A binder to this site has to cover nonpolar side chains on a helical surface while also accommodating the acids, glutamines and histidines that lie among them. Burying such polar groups is costly unless they find suitable partners. The target is the antitoxin subunit of a toxin-antitoxin system from Pseudomonadota, and the binder is a nanobody. All structures are predicted, and the binding outcomes are computed from their interfaces rather than measured.

Target sequence: MNKDVFQGIVDICQTHAERLHWSMQHLADKQPYTAASLSELTEIELAVFDQFIVRFSKLQDVMGAKLFPAVIELTYEEGELTTFIDKLNRLEKIGALGSVEQWLKLREMRNQFAHDYPDDPEIQSALLNKAFGMAGQLLQCLDHVVCFAAKYQ

Starting nanobody: EVQLLESGGGEVQPGGSLRLSCAASGFTVSSRAMSWYRQAPGKQREWVSTILLSGLTYYAESVKGRFTISRDNAKNTLYLQMSSLRAEDTAVYYCATSSGDGYPLFPNQIDYWGQGTLVTVKP

The two are predicted to dock like this:
Amino acid sequence: MNKDVFQGIVDICQTHAERLHWSMQHLADKQPYTAASLSELTEIELAVFDQFIVRFSKLQDVMGAKLFPAVIELTYEEGELTTFIDKLNRLEKIGALGSVEQWLKLREMRNQFAHDYPDDPEIQSALLNKAFGMAGQLLQCLDHVVCFAAKYQ
Amino acid sequence: EVQLLESGGGEVQPGGSLRLSCAASGFTVSSRAMSWYRQAPGKQREWVSTILLSGLTYYAESVKGRFTISRDNAKNTLYLQMSSLRAEDTAVYYCATSSGDGYPLFPNQIDYWGQGTLVTVKP
């Protein structure tokens, strides 16, 4: 793996992480959300939530599709892992990923943003509070992977 | 025991520069996420910048492009290089960290605070 190519992937992840972090910063004062506090959101605050959802999803996607395969290649691993779960298990084994189970939970949260957003404000608030906590875990996962990869640079 | 000691504050003219230092003891600065916060008189403490274990950095929008967070692992010290200072940057600046896995954006996730160093930007 060319180290400039790897750094380029990290930079893409960092761009998404910065915007995710920005959205969390602007939403933090209203945590934990309730049905009532959701009804009080301004149009700008709703746009900030859209940024949160998009950047959570894009960061999770880029990490899974680009960062994780790049880390495997960076460690000079022989053989080609054929399934996504095999790649995750390898990353956990070598110490790049702390938990496959935790990563799959982050992916599930990302999928909920893509497919189903409930109409009930009580359910919406619970989902957003969970997602806010999981966004921190996603950012920490990125930090852990990049910290691990520094050994090969 | 974790201790954080800030220094480098003082009076500065608008457009000036200062470098804040935070000497850490009881842990290595590269082993935890480290943050700077600030508190202007009569206001809530606000997040300024964070450096993560990997060296990835994040900045509040109000300081992005003007402030640079860094660390020196050999001296076990966190830095905040401030440039293009403005009157609204006047505050007590705090070094902060957490013992847990929490993402240190939110003050309630901070376990350890320094005593603070005052930065005054003259009007």
């Amino acid at each position: 793996m060319n180290k400039d190519v790897f750094q380029g992937i990290v930079d893409i992840c960092q761009t998404h992480a910065e915007r995710l972090h920005w959205s969390m910063q602007h939403l933090a004062d209203k945590q934990p959300y309730t049905a009532a506090s959701l009804s009080e959101l301004t149009e700008i605050e709703l746009a900030v939530f859209d940024q949160f959802i998009v950047r959570f999803s894009k960061l999770q996607d880029v990490m899974g599709a680009k960062l994780f395969p790049a880390v495997i290649e960076l460690t000079y691993e022989e053989g080609e892992l054929t399934t996504f779960i095999d790649k995750l298990n390898r990353l956990e084994k070598i110490g790049a990923l702390g938990s496959v189970e935790q990563w799959l939970k982050l992916r599930e949260m990302r999928n909920q943003f893509a497919h189903d957003y409930p109409d009930d404000p009580e359910i919406q608030s619970a989902l957003l509070n969970k997602a806010f906590g999981m966004a921190g875990q996603l950012l920490q996962c990125l930090d852990h992977v990049v910290c691990f990869a520094a050994k090969y640079q | 025991e974790v201790q954080l000691l800030e220094s480098g504050g003082g009076e500065v003219q608008p457009g000036g520069s200062l470098r804040l230092s935070c000497a850490a003891s009881g842990f290595t600065v590269s082993s935890r996420a480290m943050s700077w916060y600030r508190q202007a008189p009569g206001k809530q403490r606000e997040w300024v910048s964070t450096i993560l274990l990997s060296g990835l950095t994040y900045y509040a929008e109000s300081v992005k492009g003007r402030f640079t967070i860094s660390r020196d692992n050999a001296k076990n010290t966190l830095y905040l290089q401030m440039s293009s200072l403005r009157a609204e940057d006047t505050a007590v600046y705090y070094c902060a960290t957490s013992s847990g896995d929490g993402y240190p954006l939110f003050p309630n996730q901070i376990d350890y605070w320094g005593q603070g160093t005052l930065v005054t930007v003259k009007p």

Numbering is sequential along each chain. Each step makes one change to the parent sequence, meaning the best design so far.

## Step 1: Y58→F

Y58 in the binder's CDR2 lies against target Q14, A17, E18 and H21 and hydrogen-bonds to Q14. Phenylalanine is predicted to strengthen binding, and F58 enters the parent sequence. The ring keeps the same neighbours without the hydrogen bond, while binder F106 gains contact with target M24. The hydroxyl may cost more to bury than its bond repays.

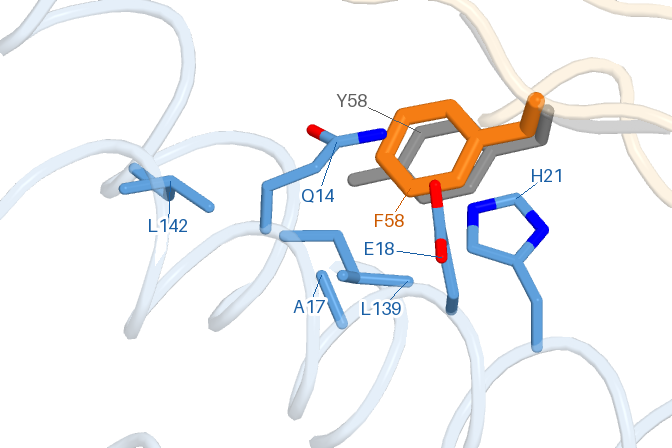
Y58→F beside target Q14, A17, E18 and H21, with the old side chain gray, the new one orange and target residues blue. In every panel, a dashed line is a polar contact in that particular model; a bond that most other predictions lack is treated as absent in the text.

## Step 2: S54→D

S54 in CDR2 hydrogen-bonds to target D143 through both backbone and side chain, and touches V146 and C147. With aspartate, predicted binding is far weaker, so serine stays. The backbone bond survives, but the side-chain bond and C147 contact disappear, and binder L56 and T57 also lose contacts. Repulsion is the likely cause, since a carboxylate now sits close to that of D143.

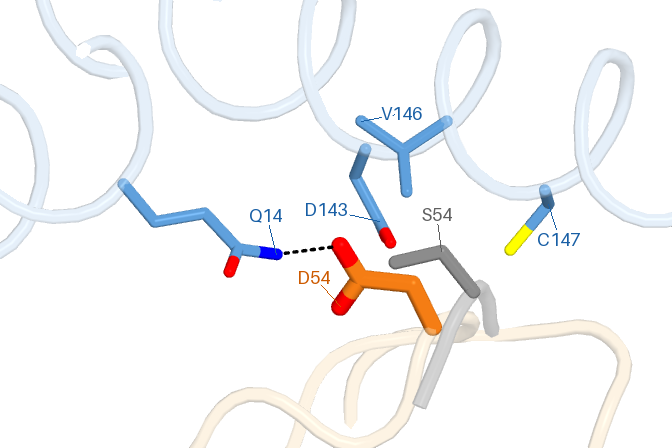
S54→D with target Q14, D143, V146 and C147.

## Step 3: L53→N

L53 in CDR2 engages the target only through a backbone hydrogen bond to D143. Asparagine is predicted to be tolerated, with no clear gain, and is not carried forward. N53 makes the same bond, which suggests that neither side chain contributes much.

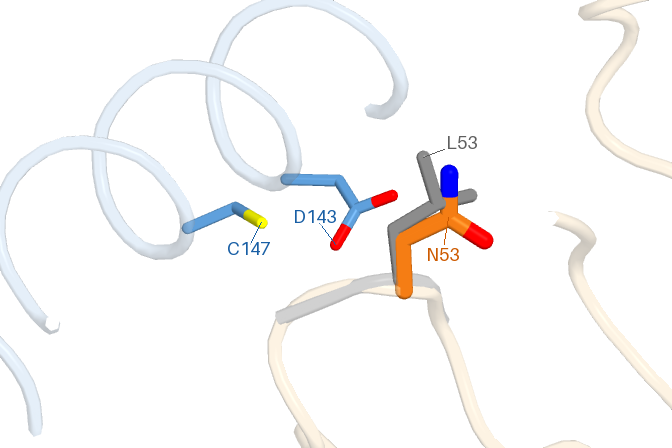
L53→N near target D143 and C147.

## Step 4: F58→T

The binder's F58 ring covers target Q14, A17, E18 and H21. Threonine leaves predicted binding about level, and the parent sequence keeps F58. T58 touches E18 and hydrogen-bonds to H21. Binder Y59 and Y103 gain hydrogen bonds to target E18 and D143 respectively, though some other CDR3 contacts lapse. The new polar interactions plausibly make up for the missing ring.

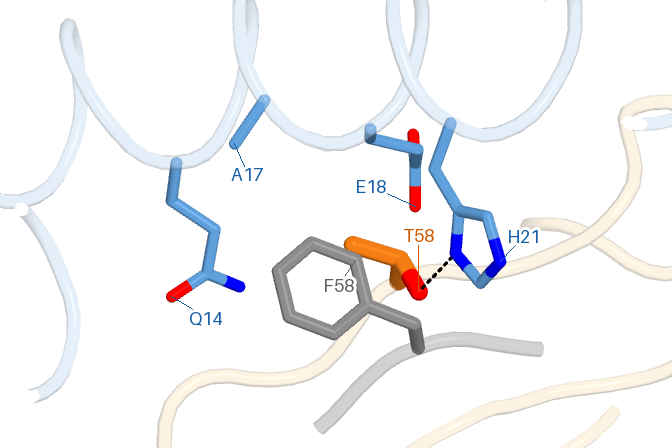
F58→T facing target Q14, A17, E18 and H21.

## Step 5: F58→V

The same binder ring, spanning the target helix from Q14 to H21, now becomes valine. This variant underperforms by a wide margin in silico and is dropped. V58 reaches only A17 and E18. Valine resembles threonine in shape but has no hydroxyl, so the position appears to need a hold on H21, through either a ring or a hydrogen bond.

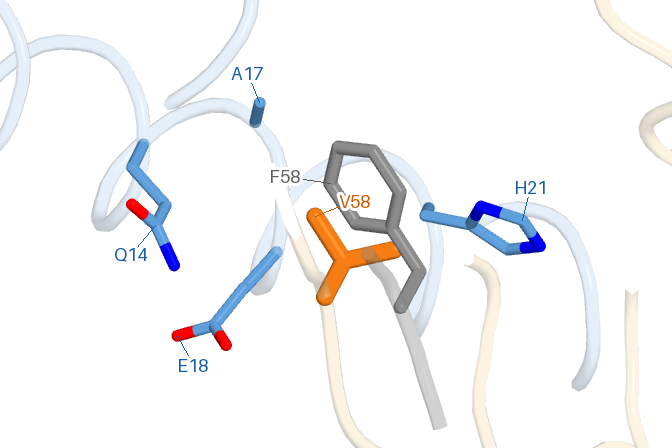
F58→V alongside target Q14, A17, E18 and H21.

## Step 6: L52→I

L52 in CDR2 rests against target D143. Its isomer isoleucine is predicted to be very damaging, and leucine is retained. I52 still touches D143, so the contacts do not explain the loss. One possibility is that branching next to the backbone fits poorly here.

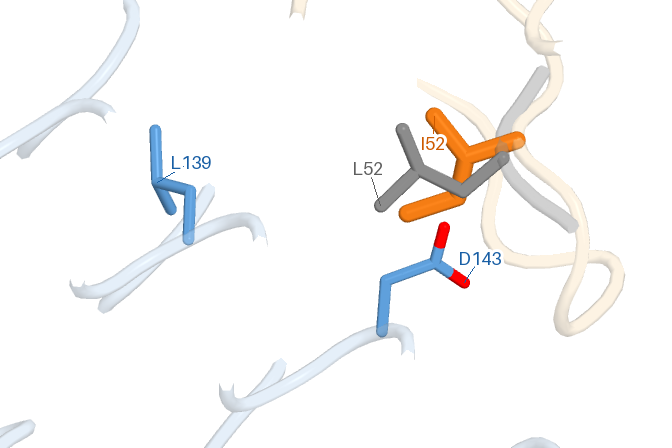
L52→I with target L139 and D143.

## Step 7: L56→S

L56 in CDR2 makes a nonpolar contact with target L142. The serine variant is predicted to bind more weakly and is set aside. S56 only grazes target D143. Although CDR3 gains some contacts, binder S54, T57 and F58 lose theirs with target V146, Q14 and A17 respectively. Serine is probably too short to brace this stretch of the loop against the target.

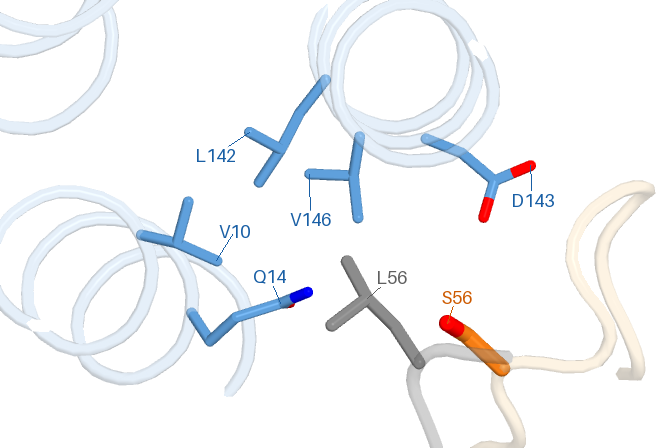
L56→S among target V10, Q14, L142, D143 and V146.

## Step 8: L105→Y

L105 in the binder's CDR3 sits against target H21 and M24. Tyrosine makes little difference to predicted binding, so the parent sequence is unchanged. Y105 keeps H21 and touches L139 in place of M24, apparently an even exchange of nonpolar contacts.

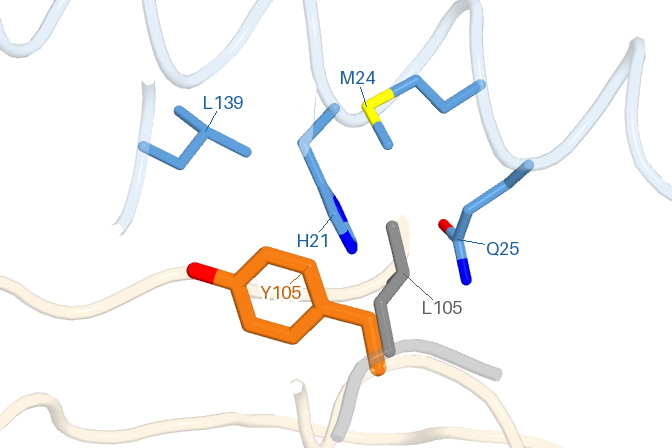
L105→Y near target H21, M24, Q25 and L139.

## Step 9: F106→I

F106 in CDR3 lies on a nonpolar patch formed by target M24, A28 and F132. Isoleucine is predicted to be advantageous and joins the parent sequence. In this model I106 touches only M24, so added contact cannot account for the gain. A smaller aliphatic side chain may let the loop settle more comfortably.

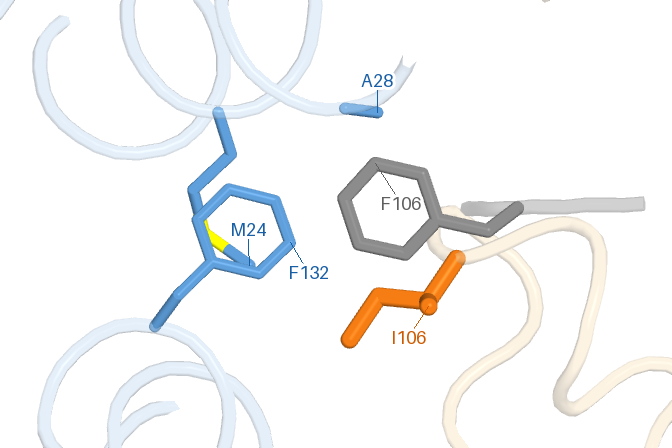
F106→I at target M24, A28 and F132.

## Step 10: D101→S

D101 in CDR3 has only a marginal contact with target Q140. Serine performs about equally in silico and is not adopted. S101 has no consistent partner on the target, suggesting that the negative charge here matters little.

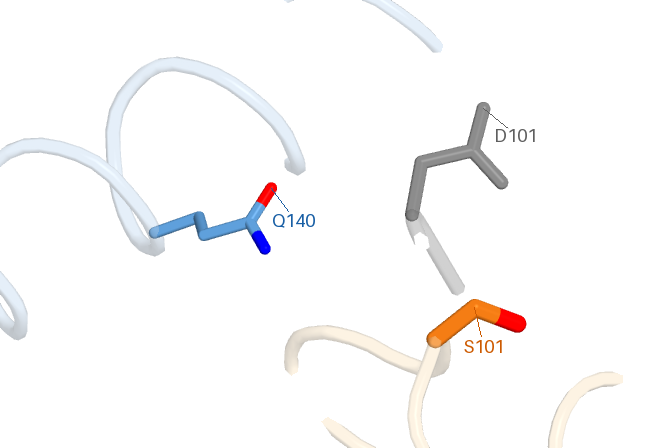
D101→S shown with target Q140.

## Step 11: L56→R

Binder L56, which leans on target L142, is replaced by a long, positively charged residue. The change is predicted to be tolerated without advantage, and leucine stays. The nanobody shifts on the target, with R56 forming a salt bridge to E18 and hydrogen bonds to the backbone and side chain of Q14. These may offset the losses as binder S54 parts from target V146 and C147 and binder T57 gives up its bond to Q14.

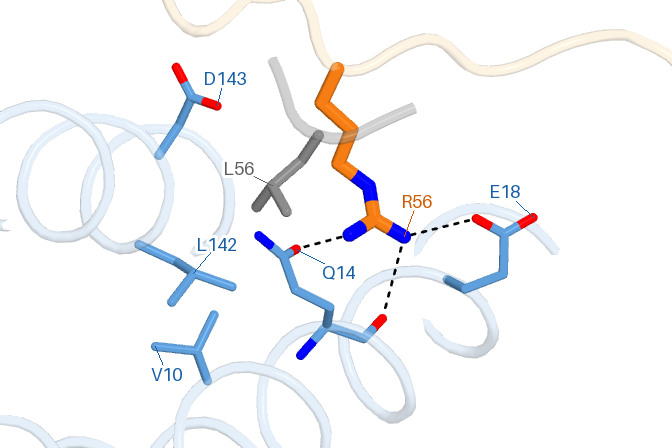
L56→R with target V10, Q14, E18, L142 and D143.

## Step 12: L53→M

Binder L53 still meets target D143 through its backbone alone. The methionine variant is predicted to bind more tightly and becomes the parent sequence. M53 keeps that hydrogen bond and lies along target D143, H144 and C147, while binder Y103 loses touch with target Q140. The flexible, unbranched side chain seems to reach surface that leucine and asparagine leave unused.

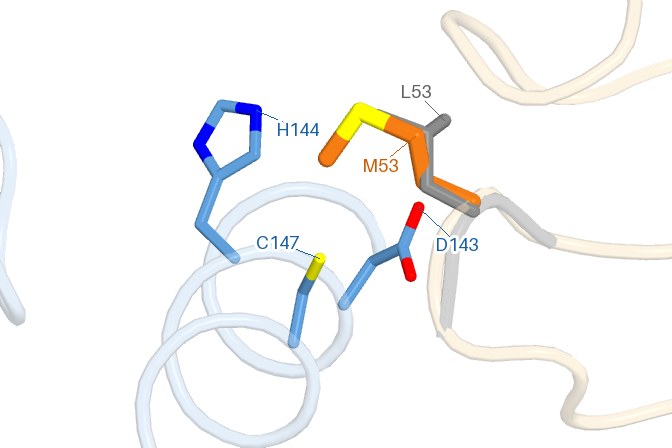
L53→M beside target D143, H144 and C147.

## Step 13: L52→K

Lysine replaces binder L52, which adjoins the acidic target residue D143. It is predicted to weaken binding greatly and is not kept. K52 touches D143 without forming a salt bridge. Nearby, binder S54 loses target C147, and binder L56 gains target Q14. Burying an unpaired charge may be costly, and together with the isoleucine result this points to a preference for leucine's particular shape.

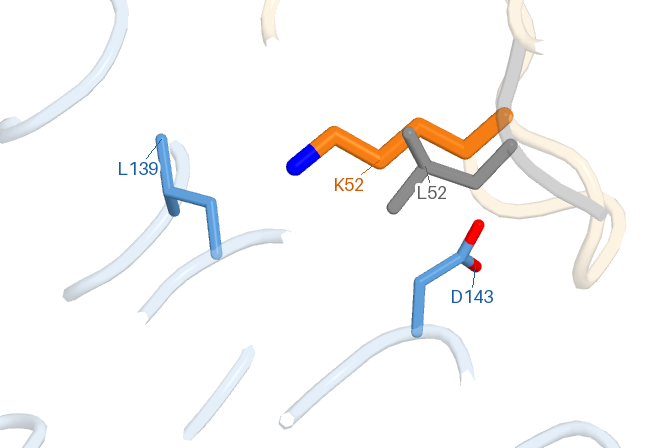
L52→K next to target L139 and D143.

## Step 14: P107→S

P107 in CDR3 contacts target A28. Predicted binding is weaker with serine, so proline remains. S107 makes no lasting contact. Binder L105 gains a backbone bond to target Q25, but binder Y103 loses its hydrogen bond to target H21 and its contact with G136, and binder M53 leaves target H144. Proline's rigid ring probably helps hold CDR3 in position.

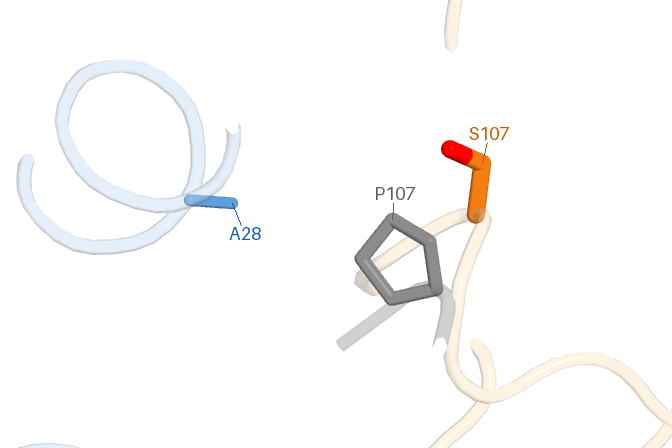
P107→S shown with target A28.

## Step 15: M53→H

Binder M53 extends across target D143, H144 and C147. Histidine is predicted to be strongly damaging, and the parent sequence keeps methionine. H53 preserves the backbone bond to D143 but otherwise meets only C147, while binder Y103 regains target Q140. Lost packing seems only part of the reason, since leucine and asparagine also lack it. The rigid, polar ring may itself fit badly.

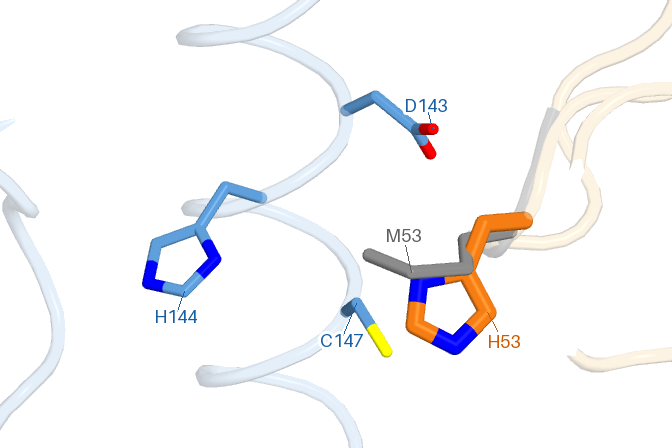
M53→H near target D143, H144 and C147.

## The resulting design

The best design of the series combines Y58→F, F106→I and L53→M. It is predicted to bind far more tightly than the starting nanobody, and its interface is modelled with confidence.

Final nanobody: EVQLLESGGGEVQPGGSLRLSCAASGFTVSSRAMSWYRQAPGKQREWVSTILMSGLTFYAESVKGRFTISRDNAKNTLYLQMSSLRAEDTAVYYCATSSGDGYPLIPNQIDYWGQGTLVTVKP

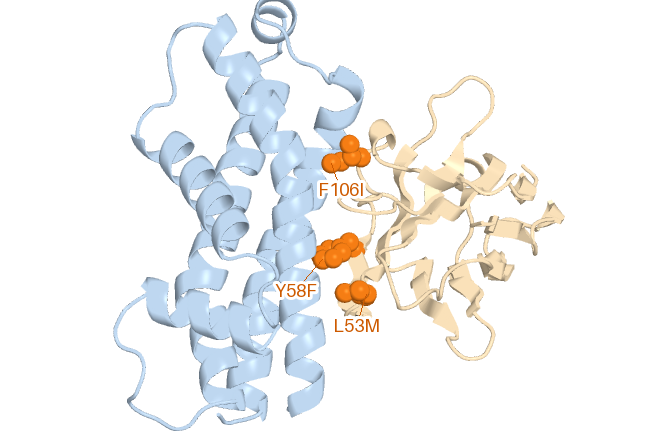
The whole final complex, with the target pale blue, the binder pale orange and the changed side chains M53, F58 and I106 as orange spheres.

## What this target wants

The predictions favor a CDR2 that surrounds target D143 with neutral residues: leucine at 52, a flexible methionine at 53 reaching target H144 and C147, and a small hydrogen-bonding serine at 54. Binder position 56 does best with a side chain long enough to engage the target, whether leucine on L142 or arginine on Q14 and E18. At binder position 58, phenylalanine and threonine offer comparable ways to hold target H21, which framework W47 also contacts.

In CDR3, the models favor aliphatic I106, which in the final complex meets target M24 and F132, followed by rigid P107 on target A28. Binder Y103 contacts target H21, G136 and L139, although no step tests it directly. There is more latitude at 105, which accepts leucine or tyrosine, and at 101, which accepts aspartate or serine.

The predictions argue against an acid at binder position 54, isoleucine or lysine at 52, histidine at 53, valine at 58, and serine at 56 or 107.